An asparagine in a loop of the target, guanylate kinase from the Terrabacteria group, meets both helices of a 66-residue minibinder. The structures here are computed, and every effect on binding is a prediction, not a measurement.

Target: MNKKGFVIIFSGPSGVGKGTICQELFKHPELNLAYSVSMTTREKRANEVEGVNYFFVDKARFQEAIANDELLEYAEFVGNYYGTPKQYCEEQTNQGKNVLLEIEVQGATQVLAKNINAVSIFLIPPSLAELESRIRGRKSEAEDVLQARLAKAADELPLQKNYDYVVVNNTVDQATNEIIAILKKEIAQR

Starting binder: MTLYERKEKLRKRYNKVMKKYKKIIKKELTKAGFSPEEIKKIVIAFFMVFRLPYKEDAKEIEEEEQ

Folding the sequences together gives this model.
Amino acid sequence: MNKKGFVIIFSGPSGVGKGTICQELFKHPELNLAYSVSMTTREKRANEVEGVNYFFVDKARFQEAIANDELLEYAEFVGNYYGTPKQYCEEQTNQGKNVLLEIEVQGATQVLAKNINAVSIFLIPPSLAELESRIRGRKSEAEDVLQARLAKAADELPLQKNYDYVVVNNTVDQATNEIIAILKKEIAQR
Amino acid sequence: MTLYERKEKLRKRYNKVMKKYKKIIKKELTKAGFSPEEIKKIVIAFFMVFRLPYKEDAKEIEEEEQ
Repeated sequence: MNKKGFVIIFSGPSGVGKGTICQELFKHPELNLAYSVSMTTREKRANEVEGVNYFFVDKARFQEAIANDELLEYAEFVGNYYGTPKQYCEEQTNQGKNVLLEIEVQGATQVLAKNINAVSIFLIPPSLAELESRIRGRKSEAEDVLQARLAKAADELPLQKNYDYVVVNNTVDQATNEIIAILKKEIAQR
Repeated sequence: MTLYERKEKLRKRYNKVMKKYKKIIKKELTKAGFSPEEIKKIVIAFFMVFRLPYKEDAKEIEEEEQ
């Protein structure tokens, strides 16, 4: 019988670099991580695979999932709904896997409020000025979109007080190593 | 009883109490005419504050094992 795993709530302001660190964490098999596969109402793209990238559903099925309390969290983004299925997370943790939820702060707050068996980690930039520099370096967004993202990030930073751990993303390697140490400690305590 | 088992027992006890409060809050806000989406936001905000005593108690259990 496997020791039960836990959920890892991994969040932070938009543009802070969560995805890159998430990819690095999955290179560490000792963490026994499992991907979280979201449910979405967005149409599947040609290069995506059902049950791997997302569970693709229509709006009626998504509304049914909400009504039946099937989701840990959900949110609307650009006319489409996204949510984290409870059953998948429970199956993975019952098998001893630690489920990494890389999600936006709105969804993370929903999971935190449920007070499940979880470890929560908030990733922050070294400063708002550094975040701005990182976002501007991409040069792909209009100025008004950029300013909206920066304002949103500034509003989101105080949410760090609700998390078990706060990690500064100075470099990918430094932040990754800090998170690995946190997760190893939590695994050892359990 | 292990450290983890003590912390799990505490978490389940807090969640049981919070579940009772959730039912009461949802009932009263529904009577007051709040929409389901408004109620969801209010309940989440309310419970985020009430998680803090649980986290403090869990930390005390960890410190006792040192």

Each design makes replacements in the incumbent, the best binder so far, and only improvements carry forward.

## Design 1

Suppose someone swaps in R11V. Is that an upgrade for binding?

Prediction: No, a large downgrade. In the binder's first helix, Arg11 hydrogen-bonds to the backbone of target Asn115 and lies against Asn115, Ile116 and Asn117. The variant cannot be placed reliably; valine probably lacks the reach and bonding ability this loop calls for.

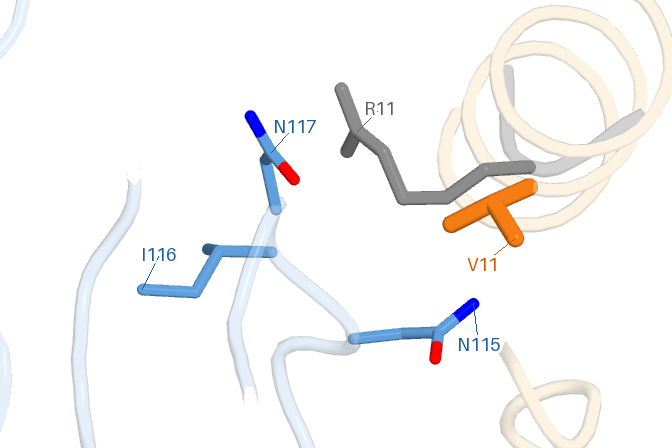
R11V overlaid on the earlier pose, with the old side chain gray, the new one orange, and target Asn115, Ile116 and Asn117 blue. Throughout, dashed lines are the polar contacts of just the one model drawn; the description keeps to bonds found in a majority of the models.

## Design 2

Does Y4R+R51H make this binder stickier?

Prediction: No, far less sticky. Binder Tyr4 hydrogen-bonds to target Asn117 and touches Arg190, while second-helix Arg51 bonds to the target's Leu112 backbone. No dependable pose emerges, and neither replacement can be blamed alone.

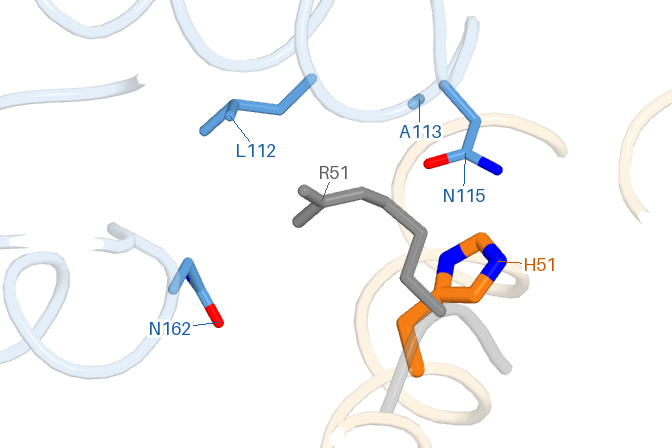
R51H overlaid on the earlier pose, near target Leu112 and Asn162.

## Design 3

Would swapping the incumbent for K22R+L52Q improve our hit?

Prediction: Yes, an improvement, and both carry forward. Neither old residue has a steady target contact. Now Arg22 hydrogen-bonds to the target's Ala113 backbone, and binder Gln52 to target Asn162 and the Lys161 backbone. Binder Lys55 also trades its salt bridge with target Asp164 for backbone bonds to Lys161 and Tyr163. The added bonds plausibly help, though the credit cannot be divided.

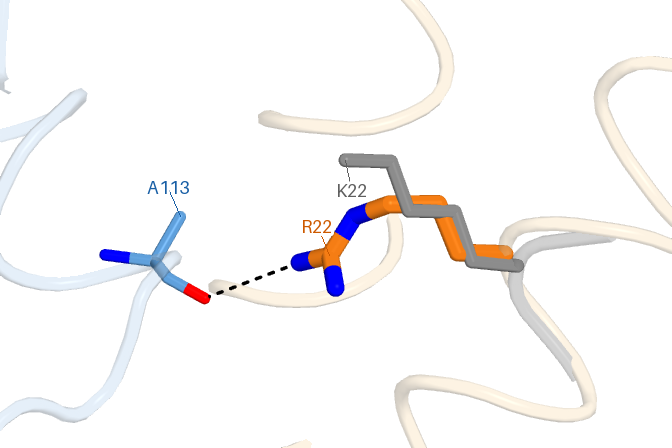
K22R beside target Ala113.

## Design 4

Suppose K59R goes in. Is that an upgrade?

Prediction: Yes, an upgrade, and it stays. Neither lysine nor arginine at this second-helix position steadily touches the target. Binder Lys40 gains a hydrogen bond to target Gln110, and binder Ile44 meets target Ala113, but no direct contact explains the gain.

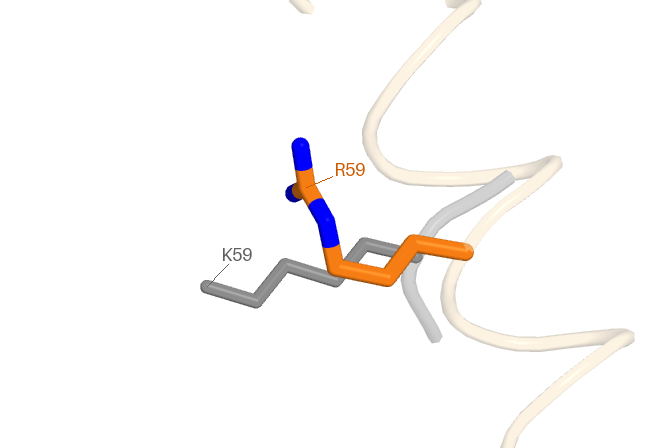
K59R, with no target residue close enough to draw.

## Design 5

Does N15A make the binder stickier?

Prediction: No, less sticky. Binder Asn15 hydrogen-bonds to both the backbone and side chain of target Asn115. Alanine still touches that residue, but its methyl group cannot form those bonds, a likely cause of the decline.

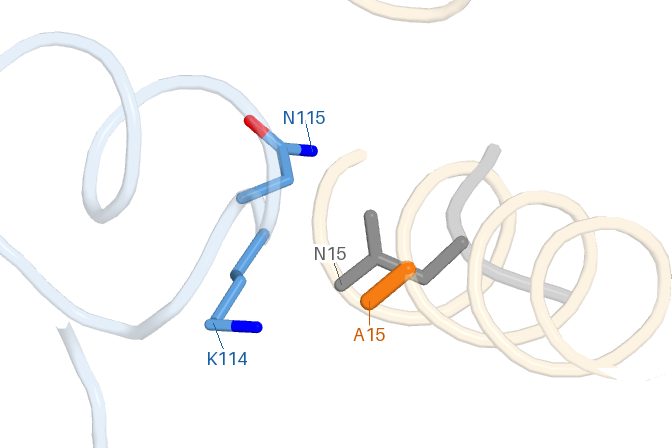
N15A beside target Lys114 and Asn115.

## Design 6

Would trading the incumbent for N15G+I44F improve our hit?

Prediction: No, a major setback. Binder Asn15 bonds to target Asn115, and binder Ile44 rests on target Gln110 and Ala113. The variant has no trustworthy placement. Glycine may loosen the helix, phenylalanine may crowd the interface, or both.

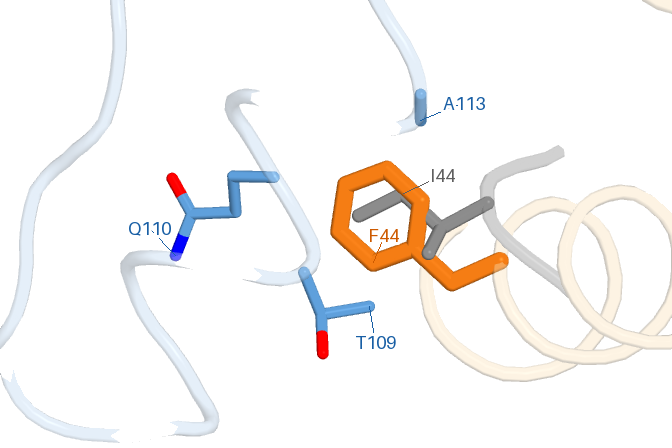
I44F near target Thr109, Gln110 and Ala113.

## Design 7

Suppose someone introduces I44S. Is that an upgrade?

Prediction: No, a steep downgrade. Serine only grazes target Gln110 and Ala113, where isoleucine sits snugly, and binder Lys40 loses its hydrogen bonds to target Tyr74 and Gln110. This target helix seems to need more nonpolar bulk than serine offers.

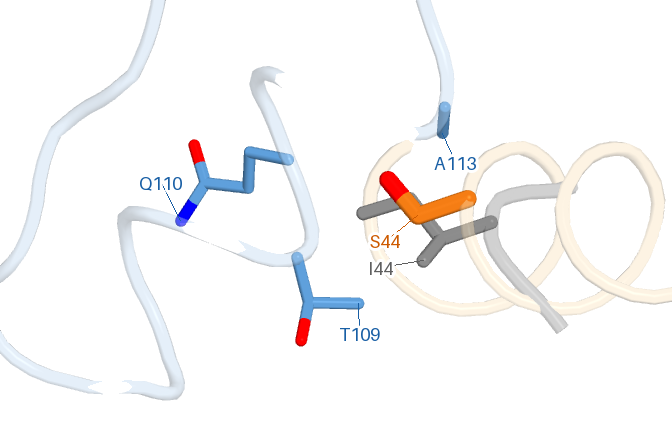
I44S near target Thr109, Gln110 and Ala113.

## Design 8

Does Y54M make the binder stickier?

Prediction: No, less sticky. Both tyrosine and methionine reach target Asn115 from the second helix. Binder Arg51 loses a salt bridge with target Asp164, so the cost may be indirect.

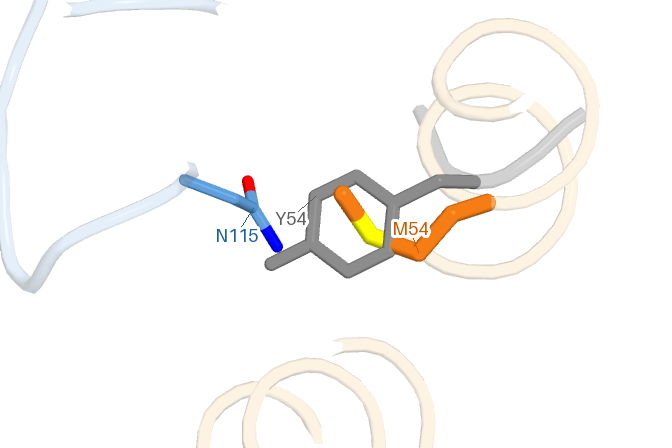
Y54M beside target Asn115.

## Design 9

Would exchanging the incumbent for E37R+M48S improve our hit?

Prediction: No, a large setback. Binder Glu37 hydrogen-bonds to target Tyr74, and binder Met48 nestles among target Thr109, Leu112, Ala113 and Asn162. With one charge reversed and a long nonpolar side chain gone, no convincing complex forms; either change could be responsible.

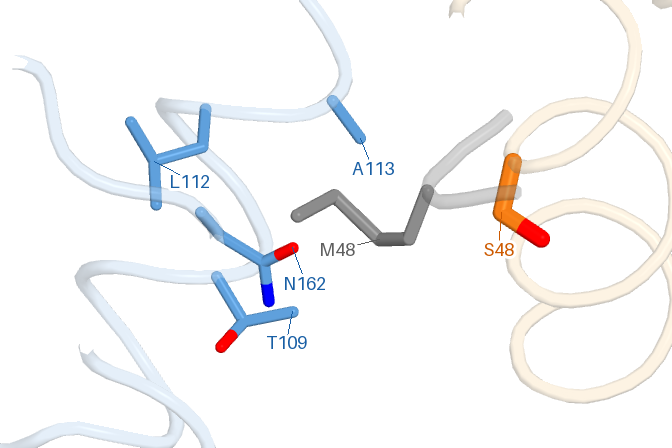
M48S overlaid on the earlier pose, among target Thr109, Leu112, Ala113 and Asn162.

## Design 10

Suppose Y4E is swapped in. Is that an upgrade?

Prediction: No, a severe downgrade. Glutamate still touches target Arg190 but forms no salt bridge, and tyrosine's hydrogen bond to target Asn117 disappears, as do polar links from the second helix. An opposite charge apparently cannot substitute for the ring and its hydroxyl.

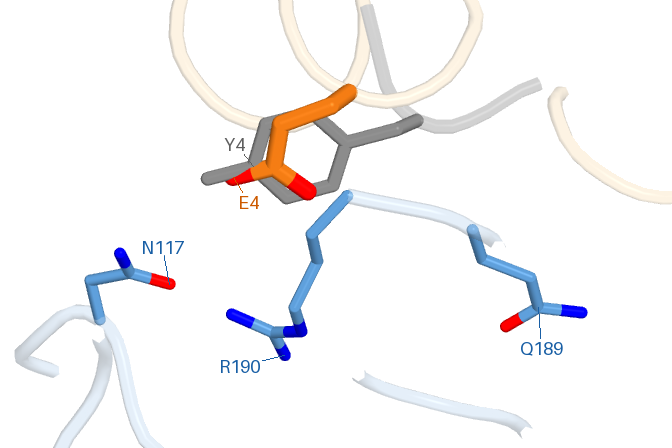
Y4E near target Asn117, Gln189 and Arg190.

## Design 11

Does F47L+K55W make the binder stickier?

Prediction: No, much less sticky. Leu47 meets target Ala113 more fully than phenylalanine does, but binder Ile44 loses its contact there. Trp55 lies across target Lys161, Asn162 and Tyr163 without lysine's backbone bonds. Its bulk may shift the helix, though the two effects are not separated.

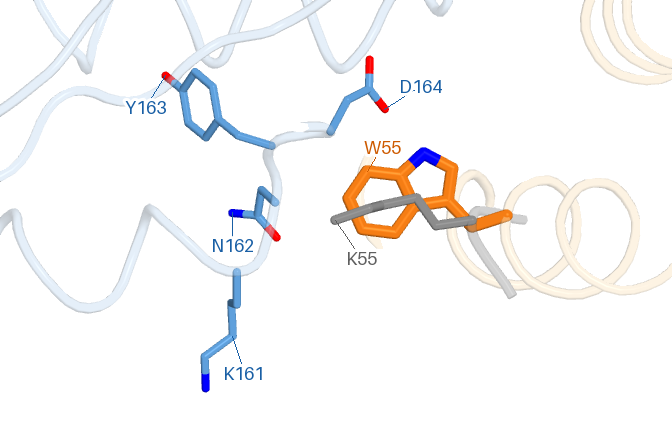
K55W beside target Lys161 through Asp164.

## Design 12

Would swapping the incumbent for K55L improve our hit?

Prediction: Yes, an improvement, and it is kept. Leucine also gives up lysine's backbone bonds, settling against target Asn162 and Tyr163, so those bonds appear dispensable. Farther off, binder Leu3 touches target Gln189, while binder Lys7 gains a salt bridge to target Glu186 and a hydrogen bond to Gln189. A compact nonpolar residue may seat the whole binder better.

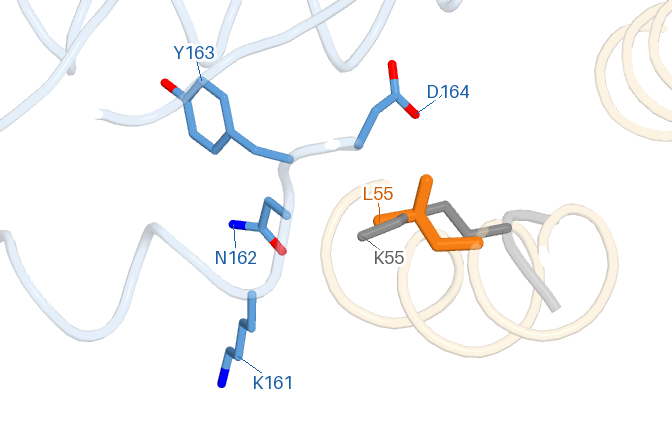
K55L beside target Lys161 through Asp164.

## Design 13

Suppose someone swaps in M48L+Y54M. Is that an upgrade?

Prediction: No, a large downgrade. Leu48 keeps methionine's contacts with target Thr109, Leu112 and Asn162 but misses Ala113. Binder position 54 still touches target Asn115, while binder Gln52 loses its bond to target Lys161. Branched leucine may fit less well, but Y54M also hurts alone in design 8.

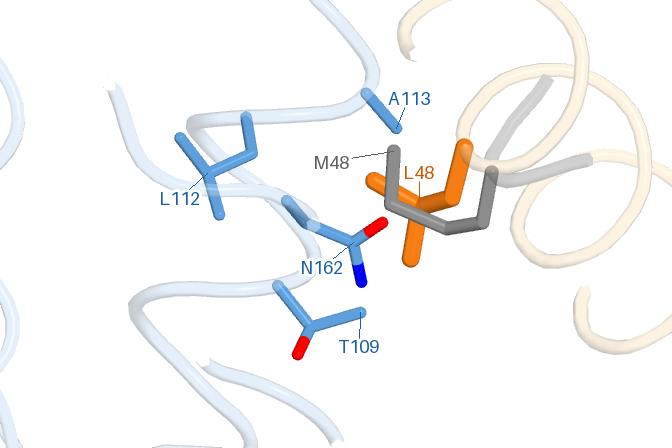
M48L among target Thr109, Leu112, Ala113 and Asn162.

## Design 14

Does F47L+Y54M make the binder stickier?

Prediction: Yes, stickier, and both join the incumbent. Leu47 has less contact with target Ala113 than phenylalanine, and Met54 keeps tyrosine's contact with target Asn115. Binder Arg11 and Met18 gain contacts with that asparagine, and binder Arg51 bonds to target Ser120, although the binder's recent Leu3 and Lys7 contacts vanish. Both replacements appear in earlier losing designs, so context seems to matter; their own contacts do not explain the reversal.

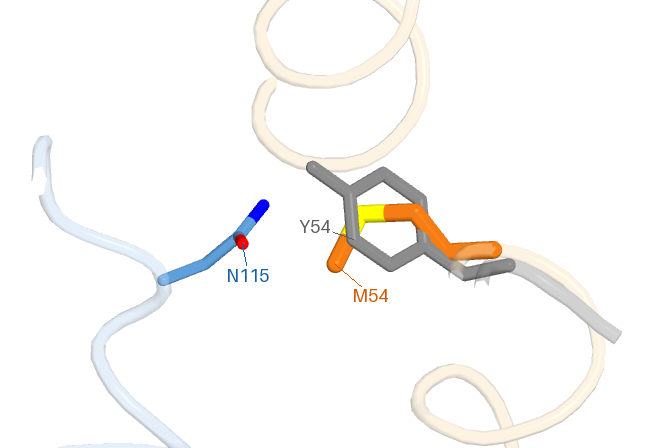
Y54M beside target Asn115.

## Design 15

Would trading the incumbent for E37K+M48L improve our hit?

Prediction: No, a setback. Lys37 forfeits glutamate's hydrogen bond to target Tyr74. Leu48 retains target Leu112 and Ala113 but loses Thr109 and Asn162, again covering less than methionine. Either loss could matter.

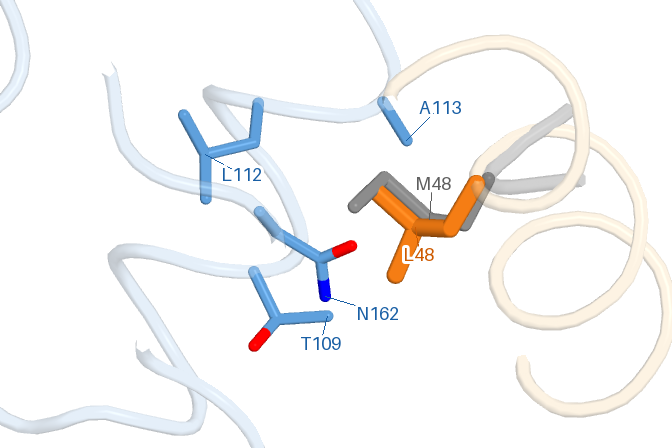
M48L among target Thr109, Leu112, Ala113 and Asn162.

## Design 16

Suppose L3V+R11K goes in. Is that an upgrade?

Prediction: No, a sharp downgrade. Binder Leu3 only brushes target Gln189, whereas binder Arg11 engages target Asn115, Ile116 and Asn117. Neither new residue holds a steady contact. Given R11V, losing arginine is the likelier cause, suggesting that positive charge alone is insufficient.

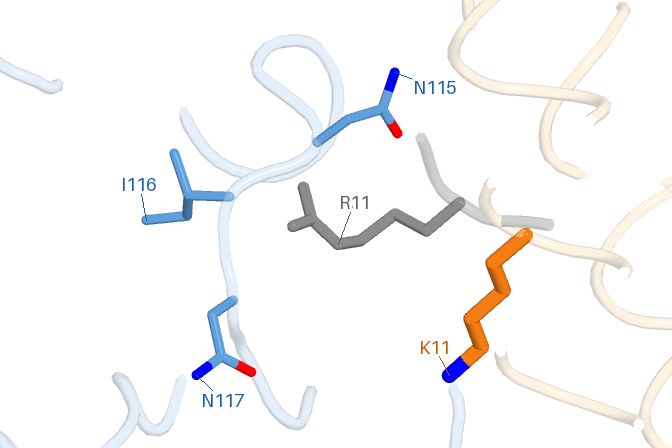
R11K beside target Asn115, Ile116 and Asn117.

## Design 17

Does N15T+R51M make the binder stickier?

Prediction: No, far less sticky. In the incumbent, Asn15 touches target Asn115, while Arg51 hydrogen-bonds to target Ser120 and the Asn162 backbone and pairs with Asp164's charge. The variant's position is uncertain. Methionine cannot reproduce that polar network, but threonine, a poorer fit for helices than most residues, may contribute.

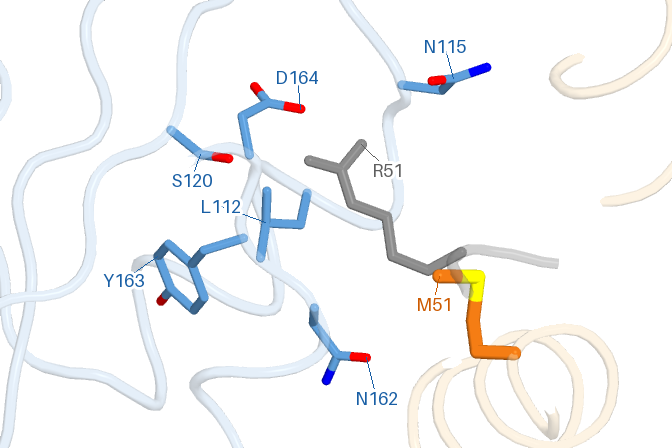
R51M overlaid on the earlier pose, near target Ser120, Asn162 and Asp164.

## What does this target want?

Design 14 is the overall best, carrying K22R+F47L+L52Q+Y54M+K55L+K59R, and is predicted to bind far better than the start.

Final binder: MTLYERKEKLRKRYNKVMKKYRKIIKKELTKAGFSPEEIKKIVIAFLMVFRQPMLEDAREIEEEEQ

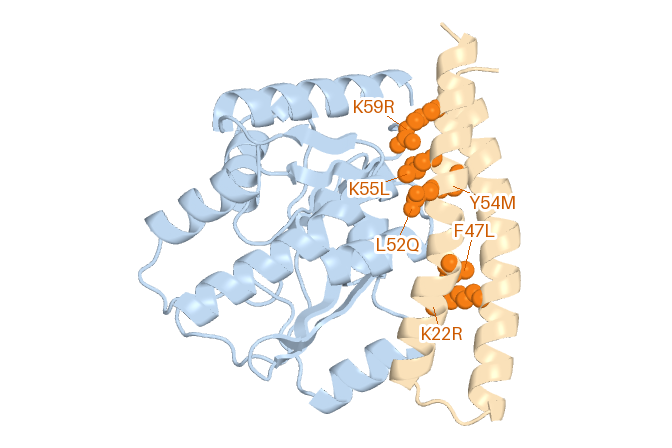
The final complex, with the target pale blue, the binder pale orange and side chains that differ from the start as orange spheres.

On the binder's first helix, the predictions favor a long hydrogen-bonding arginine at 11 and a polar asparagine at 15, facing the target's Asn115 loop, plus tyrosine at 4 beside target Arg190.

On the second helix, they favor nonpolar Ile44 and flexible Met48 against the target's Thr109 to Ala113 stretch, and leucine at 55 beside target Asn162. Polar binder residues flank this patch: Glu37 reaches target Tyr74, Arg51 reaches target Ser120 and Asp164, and Gln52 reaches target Asn162. Support for positions 37, 48, 51 and 52 comes only from paired replacements. Binder Arg59 is favored without a steady contact, and Met54 only alongside Leu47.

The predictions argue against shrinking binder positions 11, 15 or 44 and against glutamate at 4. More tentatively, they discourage replacing the binder's Met48 or Arg51, a positive charge at 37, and tryptophan at 55.